Student: A methionine on the target's helix lies beside a strand with an exposed backbone edge, and the binder reaches both. The target is a DUF6894 family protein from an unclassified Methylobacterium, and the design is a 67-residue minibinder.

Target: MTRFFIDTFDSIDVIDNVGQDLLNEDAVREIVRKTLVGMLRDEHKGRPAAQYRAEVRDEAGNRVLTGSVLIVIDKAPERKAAAATE

Starting binder: SEAEARRIARLPGEPSPLQVRRLARIARALYPDDDAEVLRVEIPYERRDPRTGRWKPARGTVDVRRN

Predicted starting complex, target first:
């Protein structure tokens, strides 16, 4: 078990000084995945694009892992007439 | 107020990153007039001592920045 600190970034940035004891890197990756998914789920509608980021620090303050999710939902781009361009 | 922030229940274990974010948003809403760029929030919780198996009180902080 080693202690890790998970900072999260969105409309607010939260710098974690609580930390969590995690078994190994696989456990850290799973927490990051769940966190990013949860941030996306908790987001209110209204933005055509959003990015959610997480950064993991060890007890020495080193960044050891990062993660992000980008979601883009926008209207379809205008299409050119393919027959006219040939 | 500080008193209202402390009324947020003591967590029965280490808070998850999502729990921390939800608490940070609540703390932000409780101090709307605080124009400091960074708001520090104290989070009381319980942590298991791996040597004894007993739950012990613990405190942590998070820094909340407005984007």
């Amino acid at each position: 078990m080693t202690r890790f600190f998970i900072d999260t970034f969105d409309s607010i940035d939260v710098i974690d000084n609580v930390g969590q004891d995690l078994l190994n890197e696989d456990a850290v990756r799973e927490i990051v995945r769940k966190t990013l998914v949860g941030m996306l789920r908790d987001e209110h509608k209204g933005r055509p694009a959003a990015q959610y980021r997480a950064e993991v620090r060890d007890e020495a303050g080193n960044r050891v892992l990062t993660g992000s999710v980008l979601i883009v939902i926008d209207k379809a781009p205008e299409r050119k007439a393919a027959a006219a361009t040939e | 107020s500080e008193a209202e922030a402390r009324r947020i229940a003591r967590l029965p274990g280490e808070p998850s990153p999502l729990q921390v974010r939800r608490l940070a948003r609540i703390a932000r809403a409780l101090y709307p007039d605080d124009d400091a760029e960074v708001l520090r929030v104290e989070i009381p919780y319980e942590r298991r001592d791996p040597r004894t198996g007993r739950w012990k009180p613990a405190r942590g902080t998070v820094d909340v920045r407005r984007n």

How do they meet?

Tutor: The binder's first helix lies against that methionine, target Met39, while its second strand pairs with the target's edge from Asp13 to Asn17. All structures and outcomes here are computed predictions about the interface, not measurements. Each candidate carries substitutions in the binder and is compared with the template, the best design so far.

Student: Leu18 rests on target Thr35, Gly38 and Met39, Tyr45 meets target Arg3 and Val18, and Arg66 grazes target Ser11. What do Leu18→Tyr, Tyr45→Asp and Arg66→His do?

Tutor: The candidate ranks lower, with no reliable placement on the target. Tyrosine may be too bulky where leucine fits against the helix.

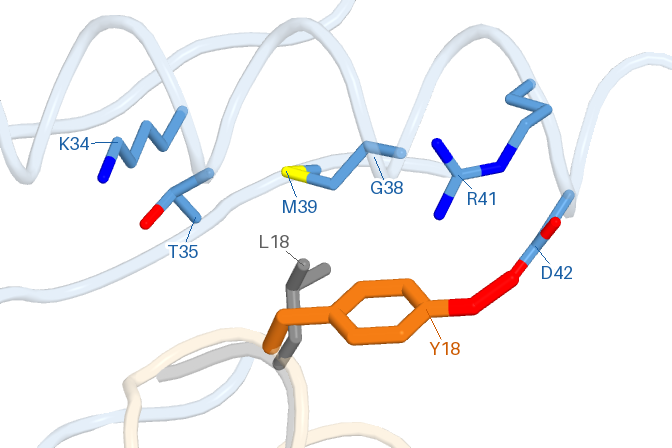
Leu18→Tyr, with the old side chain gray, the new one orange, and target residues including Thr35, Gly38 and Met39 blue. Here and below, any dashes link polar atoms that lie close in one sampled model; the text counts only contacts that most of the models share.

Student: Arg21, on the helix, hydrogen-bonds to target Thr8 and Ile12 and salt-bridges Asp10. Val62 touches target Val14, and Asn67 bonds to target Asp10, Ser11 and Asp13. What about Arg21→Thr, Val62→His and Asn67→Ser?

Tutor: A large predicted loss, leaving the complex uncertain. Threonine probably cannot reach arginine's partners.

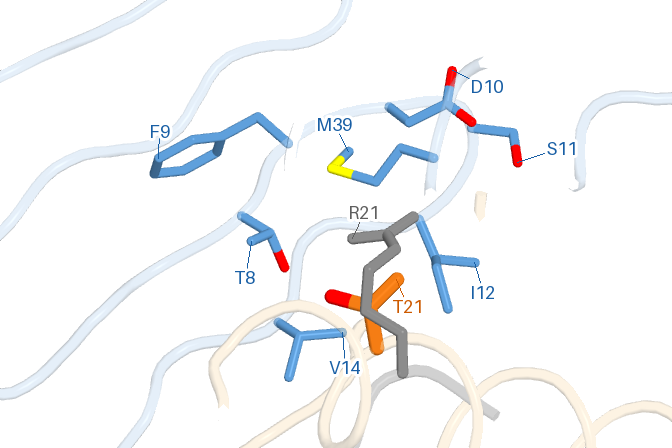
Arg21→Thr, overlaid near target Thr8, Asp10 and Ile12.

Student: Beside Val62, Asp63 and Arg65 pair backbones with target Ile15 and Asp13. And Val62→Trp, Asp63→Leu and Arg65→His?

Tutor: This underperforms in silico and finds no dependable position. Tryptophan might crowd the paired strands.

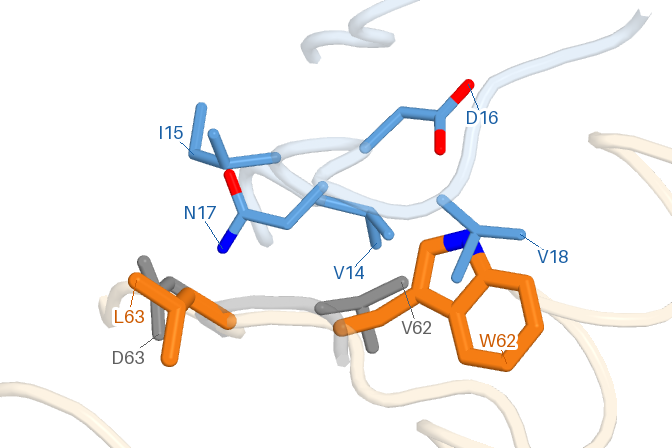
Val62→Trp and Asp63→Leu beside target Val14, Ile15 and Asn17.

Student: Ile43 brushes target Val18, and Asp63 also bonds to target Asn17. Suppose Arg21→Val, Ile43→His and Asp63→Ala?

Tutor: It ranks far lower, with contacts unresolved. Valine's side chain cannot donate arginine's hydrogen bonds, a plausible contributor.

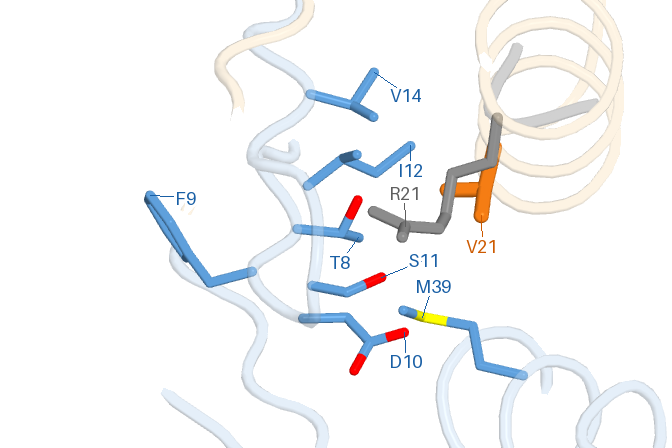
Arg21→Val near target Thr8, Asp10 and Met39.

Student: Leu18 and Arg21 both touch target Met39. How do Leu18→Lys and Arg21→Lys fare?

Tutor: The candidate is expected to be a weaker binder, and its placement is doubtful. Lys18 puts charge against a largely nonpolar patch, which may be costly.

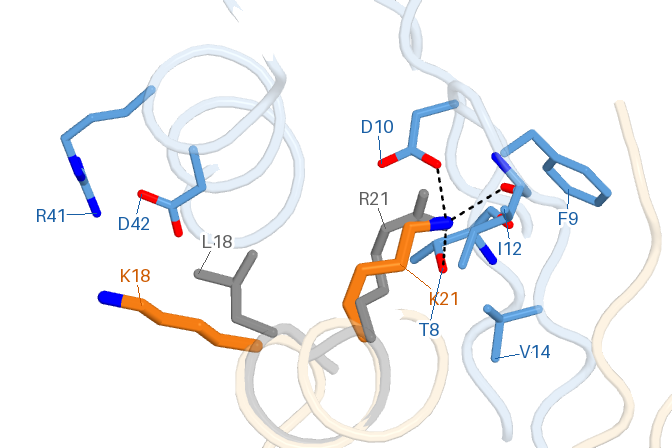
Leu18→Lys and Arg21→Lys with target Thr8, Asp10 and Asp42.

Student: Val64 leans on target Ile12, and Tyr45 hydrogen-bonds to target Arg3. What of Tyr45→Gly with Val64→Phe?

Tutor: The pair is predicted to be very damaging, and no clear arrangement emerges. Glycine could loosen the binder's first strand, while phenylalanine could crowd the second.

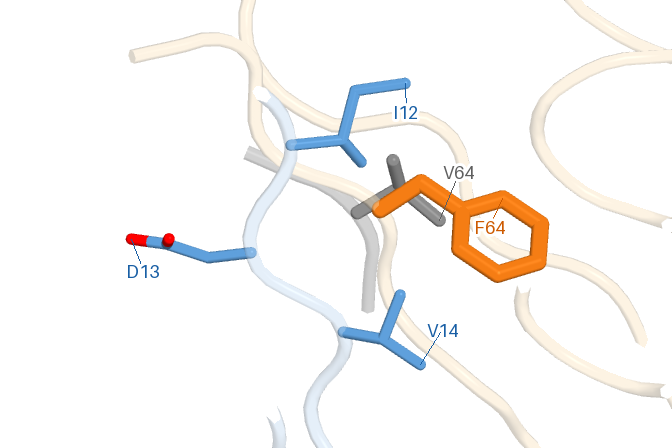
Val64→Phe beside target Ile12, Asp13 and Val14.

Student: Thr61, Val62 and Asp63 meet target Asn17, Val14 and Ile15. What happens with Thr61→Val, Val62→Glu and Asp63→Glu?

Tutor: The candidate ranks much lower, without a trustworthy complex. A carboxylate probably suits the nonpolar target Val14 poorly.

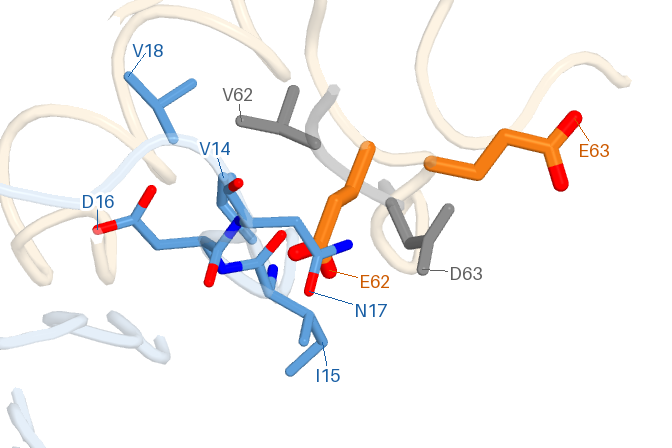
Val62→Glu and Asp63→Glu, overlaid near target Val14, Ile15 and Asn17.

Student: How about Leu18→Ala, against the target's helix, with Arg65→Ile, opposite target Asp13?

Tutor: It underperforms badly in silico, and its position is unsettled. Alanine likely leaves a gap where leucine covers target Gly38, which has no side chain.

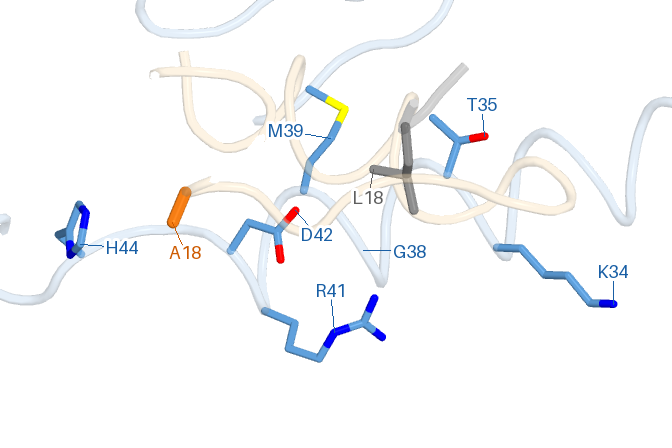
Leu18→Ala, overlaid near target Thr35, Gly38 and Met39.

Student: Arg47 salt-bridges target Asp21 but sits near the like-charged target Arg3. And Arg47→Phe, with Val62→Leu over target Val14?

Tutor: The predicted loss is large, with no reliable contacts to inspect. Losing the salt bridge or valine's strand-favoring branched shape could be responsible.

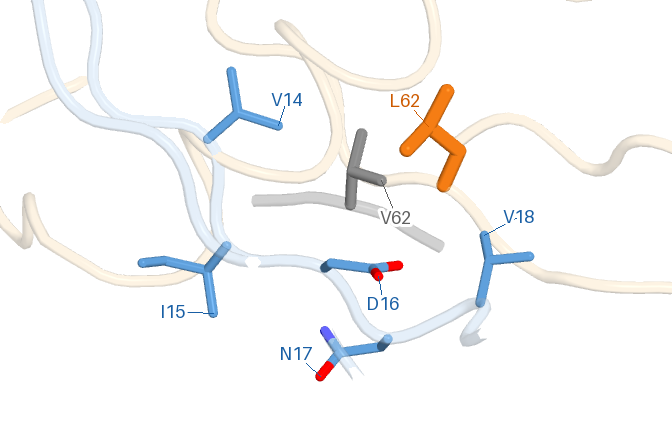
Val62→Leu, overlaid near target Val14 and Ile15.

Student: Val20, on the helix, scarcely reaches target Val14. What about Val20→Met, with Tyr45→Ser removing the ring from target Arg3 and Val18?

Tutor: This outperforms in silico and becomes the template. Met20 lies against target Asp16 and Val18, while Ser45 only grazes Val18. Binder Arg21 and Arg25 gain salt bridges to target Glu43, and Arg22 loses both its bridge to target Asp42 and its closeness to the positive target Arg41. Methionine's reach and the rearranged charges may help, though neither substitution is isolated.

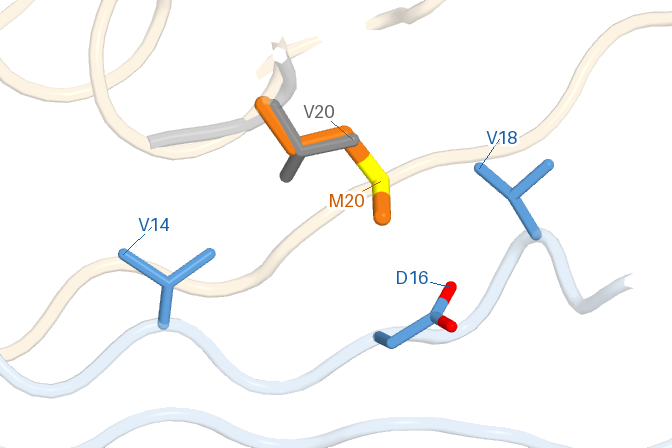
Val20→Met with target Val14, Asp16 and Val18.

Student: Pro17 nestles against target Ile6, Ile31 and Thr35, and Asp63 meets target Ile15 and Asn17. What do Pro17→Ala and Asp63→Glu give?

Tutor: A lower-ranking candidate. Ala17 keeps only target Ile6. Glu63 still pairs with target Ile15, but it and binder Thr61 each lose a hydrogen bond to target Asn17. The combined losses may matter here, without implicating either substitution alone.

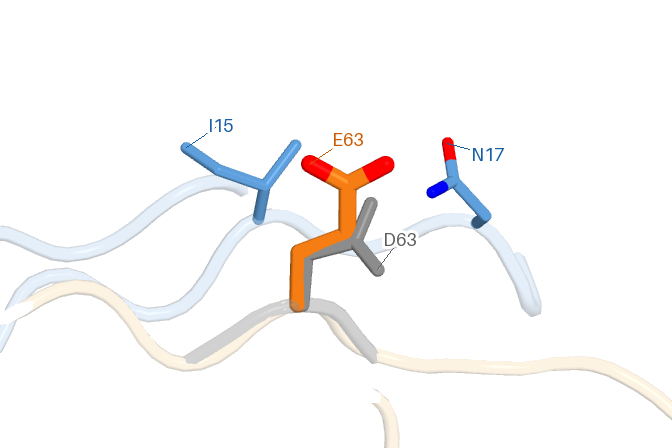
Asp63→Glu beside target Ile15 and Asn17.

Student: Glu46, on the first strand, has no lasting target contact. Suppose Glu46→Gly accompanies that same Asp63→Glu?

Tutor: This is expected to be a stronger binder, and both carry forward. The Gly46 backbone bonds to target Arg3, and Glu63 holds target Ile15 and Asn17. Binder Arg47 gains a bridge to target Glu59 and Arg65 touches target Ile15, although Met20, Thr61 and Val62 lose some contact. Glycine may let the strand settle closer.

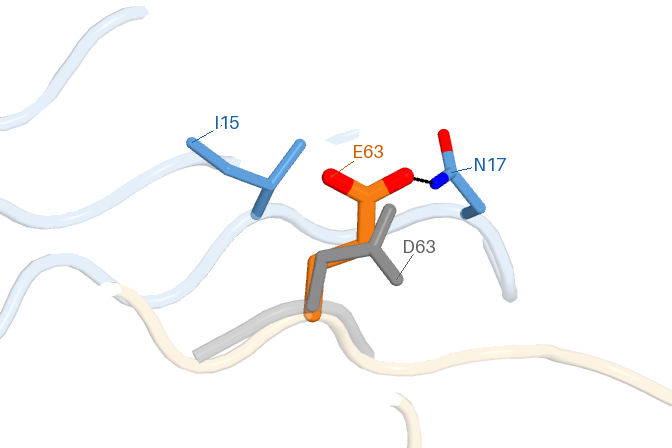
Asp63→Glu with target Ile15 and Asn17.

Student: Ala24 skims target Ile12 and Val14, Arg47 bridges target Asp21 and Glu59, and Asn67 bonds to the target's Asp10–Ser11 loop. What of Ala24→Phe, Arg47→His and Asn67→Tyr?

Tutor: It ranks far lower, with no convincing placement. Lost polar contacts and added bulk are both plausible causes.

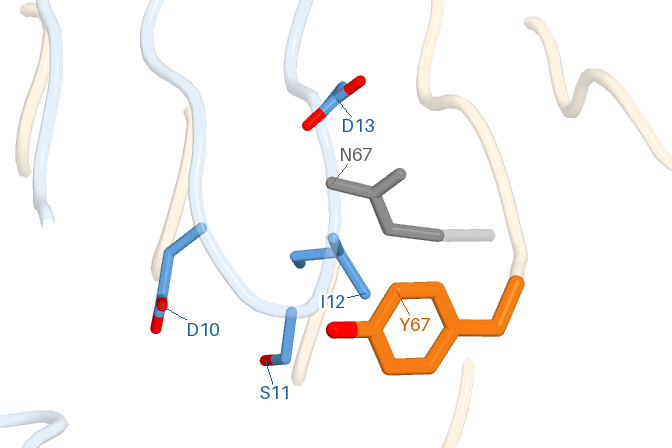
Asn67→Tyr, overlaid near target Asp10, Ser11 and Asp13.

Student: And Pro17→His, against target Ile6, Ile31 and Thr35, with Glu63→Leu, beside target Ile15 and Asn17?

Tutor: Together they are predicted to be severely damaging, and the complex is uncertain. Histidine may be too large and polar for proline's niche.

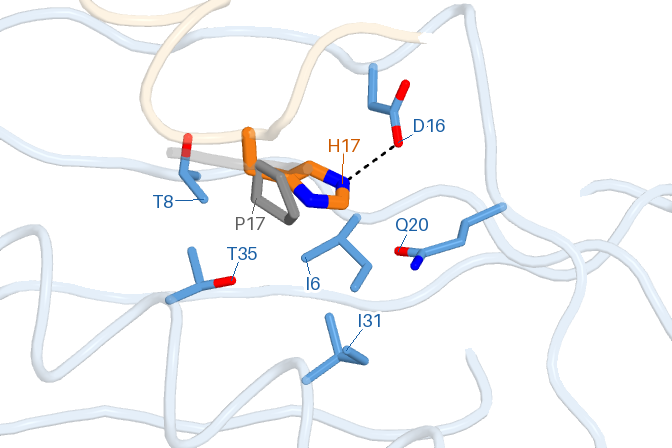
Pro17→His among target Ile6, Ile31 and Thr35.

Student: Arg21 now bridges target Glu43, Ile43 rests on target Val18, and Arg66 brushes target Ser11. How do Arg21→Lys, Ile43→Val and Arg66→His compare?

Tutor: They bring a predicted loss. Lys21 keeps the bonds to target Thr8 and Ile12 but trades Glu43 for Asp10. Val43 only skims target Val18, His66 grazes target Asp13, and binder Asn67 loses its backbone pairing with target Ser11. Preserving charge may not preserve the surrounding geometry.

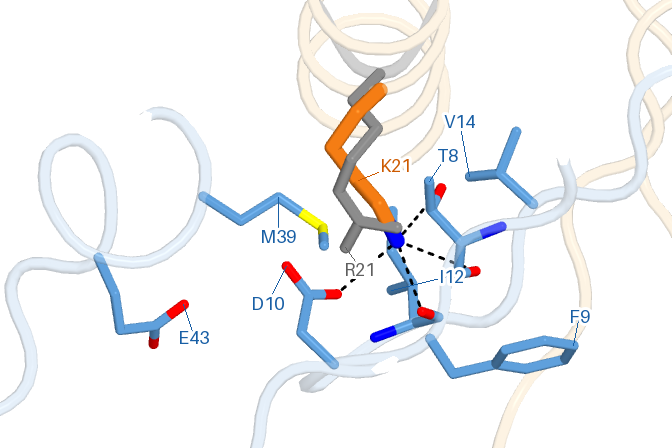
Arg21→Lys with target Thr8, Asp10 and Glu43.

Student: Pro17 still fills its niche, while Ser45 hardly reaches target Arg3 and Val18, and Val62 now just grazes target Val14. What about Pro17→Ala, Ser45→Tyr and Val62→Ile?

Tutor: A predicted gain, so all three enter the template. Tyr45 regains target Arg3 and Val18, Ile62 presses on target Val14, and Ala17 retains target Ile6 and Thr35. Binder Met20 recovers target Val18 as Ile43 leaves it, and Gly46 loses its bond. Since Ala17 also appears in a lower-ranking candidate, fuller packing from the strands seems the likelier explanation.

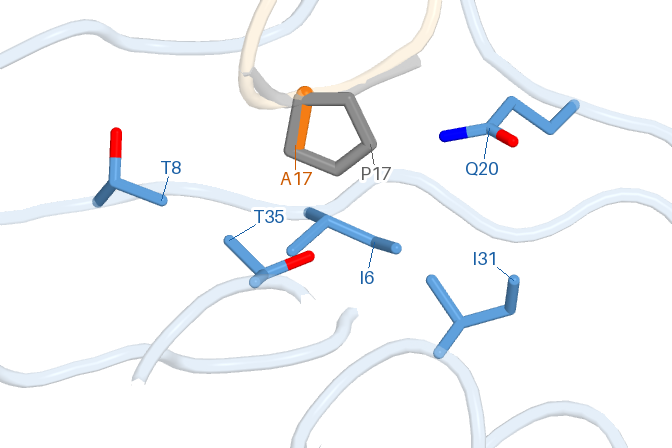
Pro17→Ala among target Ile6, Ile31 and Thr35.

Student: Met20 covers target Asp16 and Val18, and Arg22 lightly touches target Asp42. Suppose Met20→Phe and Arg22→Asn?

Tutor: That underperforms in silico. Phe20 keeps the same partners, and Asn22 has no steady one. Binder Pro15, Ala17 and Arg21 lose packing against target Val18, Thr35 and Glu43, but other contacts appear, so the cause is unclear.

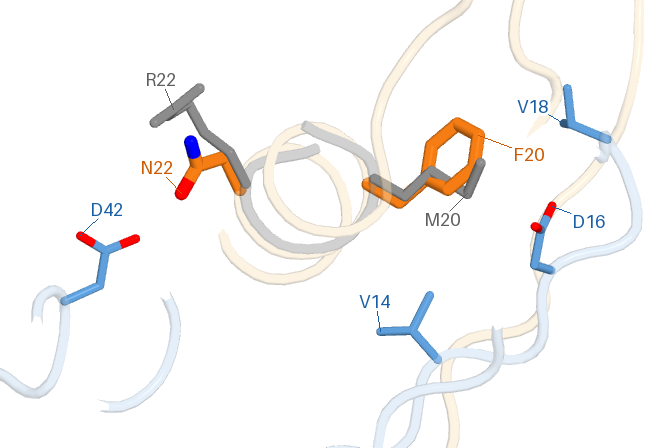
Met20→Phe and Arg22→Asn with target Asp16, Val18 and Asp42.

Student: And Met20→Val at that same patch, with Asn67→Tyr where asparagine bonds to the backbone of target Asp10 and Ser11?

Tutor: It is expected to be a much weaker binder. Val20 merely brushes target Val14, and Tyr67 loses the loop's hydrogen bonds. Binder Arg25 gives up packing on target Glu43 and engages Asp10, Ser11 and Ile12. Both substitutions remove contacts, so both may contribute.

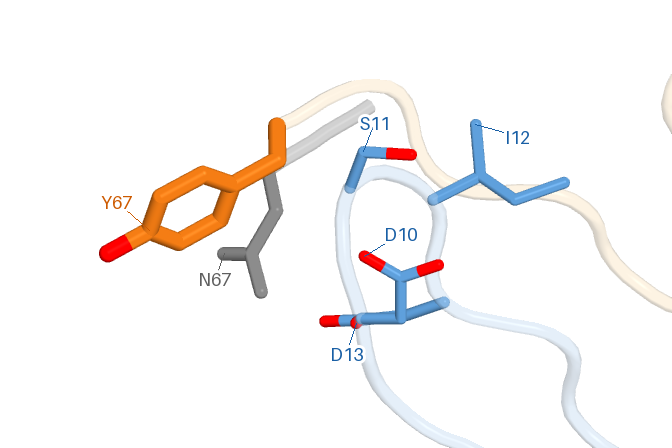
Asn67→Tyr beside target Asp10, Ser11 and Asp13.

Student: Leu18 covers the target's helix, while Arg21 and Arg47 bridge target Glu43 and Asp21. What do Leu18→Val, Arg21→Glu and Arg47→Val do?

Tutor: The candidate ranks far lower and lacks a dependable arrangement. Glu21 would probably be repelled by target Asp10 and Glu43.

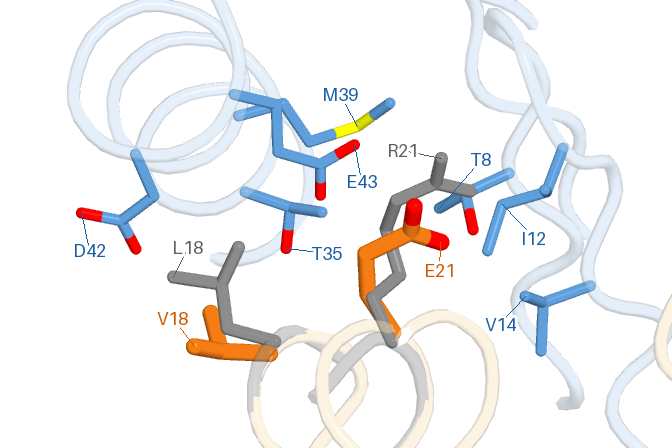
Arg21→Glu and Leu18→Val, overlaid near target Thr8, Met39 and Glu43.

Student: Which design comes out best?

Tutor: The template carrying Pro17→Ala, Val20→Met, Glu46→Gly, Val62→Ile and Asp63→Glu. It ranks far higher than the start, with a confidently predicted interface.

Final binder: SEAEARRIARLPGEPSALQMRRLARIARALYPDDDAEVLRVEIPYGRRDPRTGRWKPARGTIEVRRN

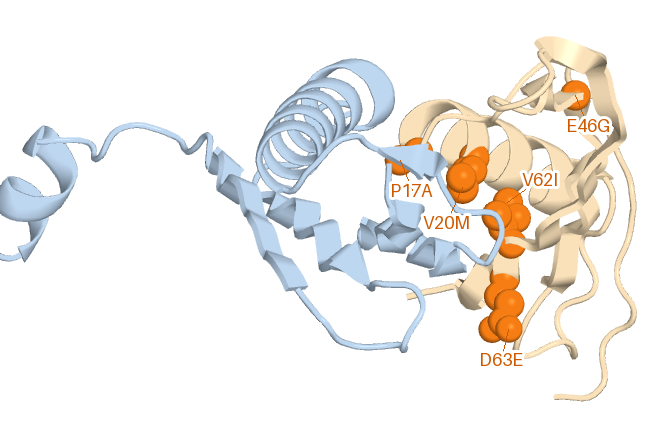
The final complex, with the target pale blue, the binder pale orange and side chains that differ from the start as orange spheres.

Student: What does this target want from a binder?

Tutor: The substitutions come in groups, so individual preferences are inferences. On the binder's helix, the predictions favor compact alanine or proline at 17, leucine at 18 against target Gly38 and Met39, and methionine at 20 reaching target Asp16 and Val18. Arg21 bonds to the target's backbone and joins Arg25 at target Glu43. Every candidate replacing Leu18 or Arg21 ranks lower, even with lysine at 21.

On the binder's strands, they favor continuous backbone pairing through 61, 63 and 65, isoleucine or valine at 62 over target Val14, and Asn67 just beyond to hold the target's loop. Arg47 suits target Asp21, and Tyr45 suits target Arg3 and Val18, although serine can be accommodated there. They disfavor short or acidic residues at 21, charge at 18 or 62, and bulky rings at 17, 62, 64 or 67.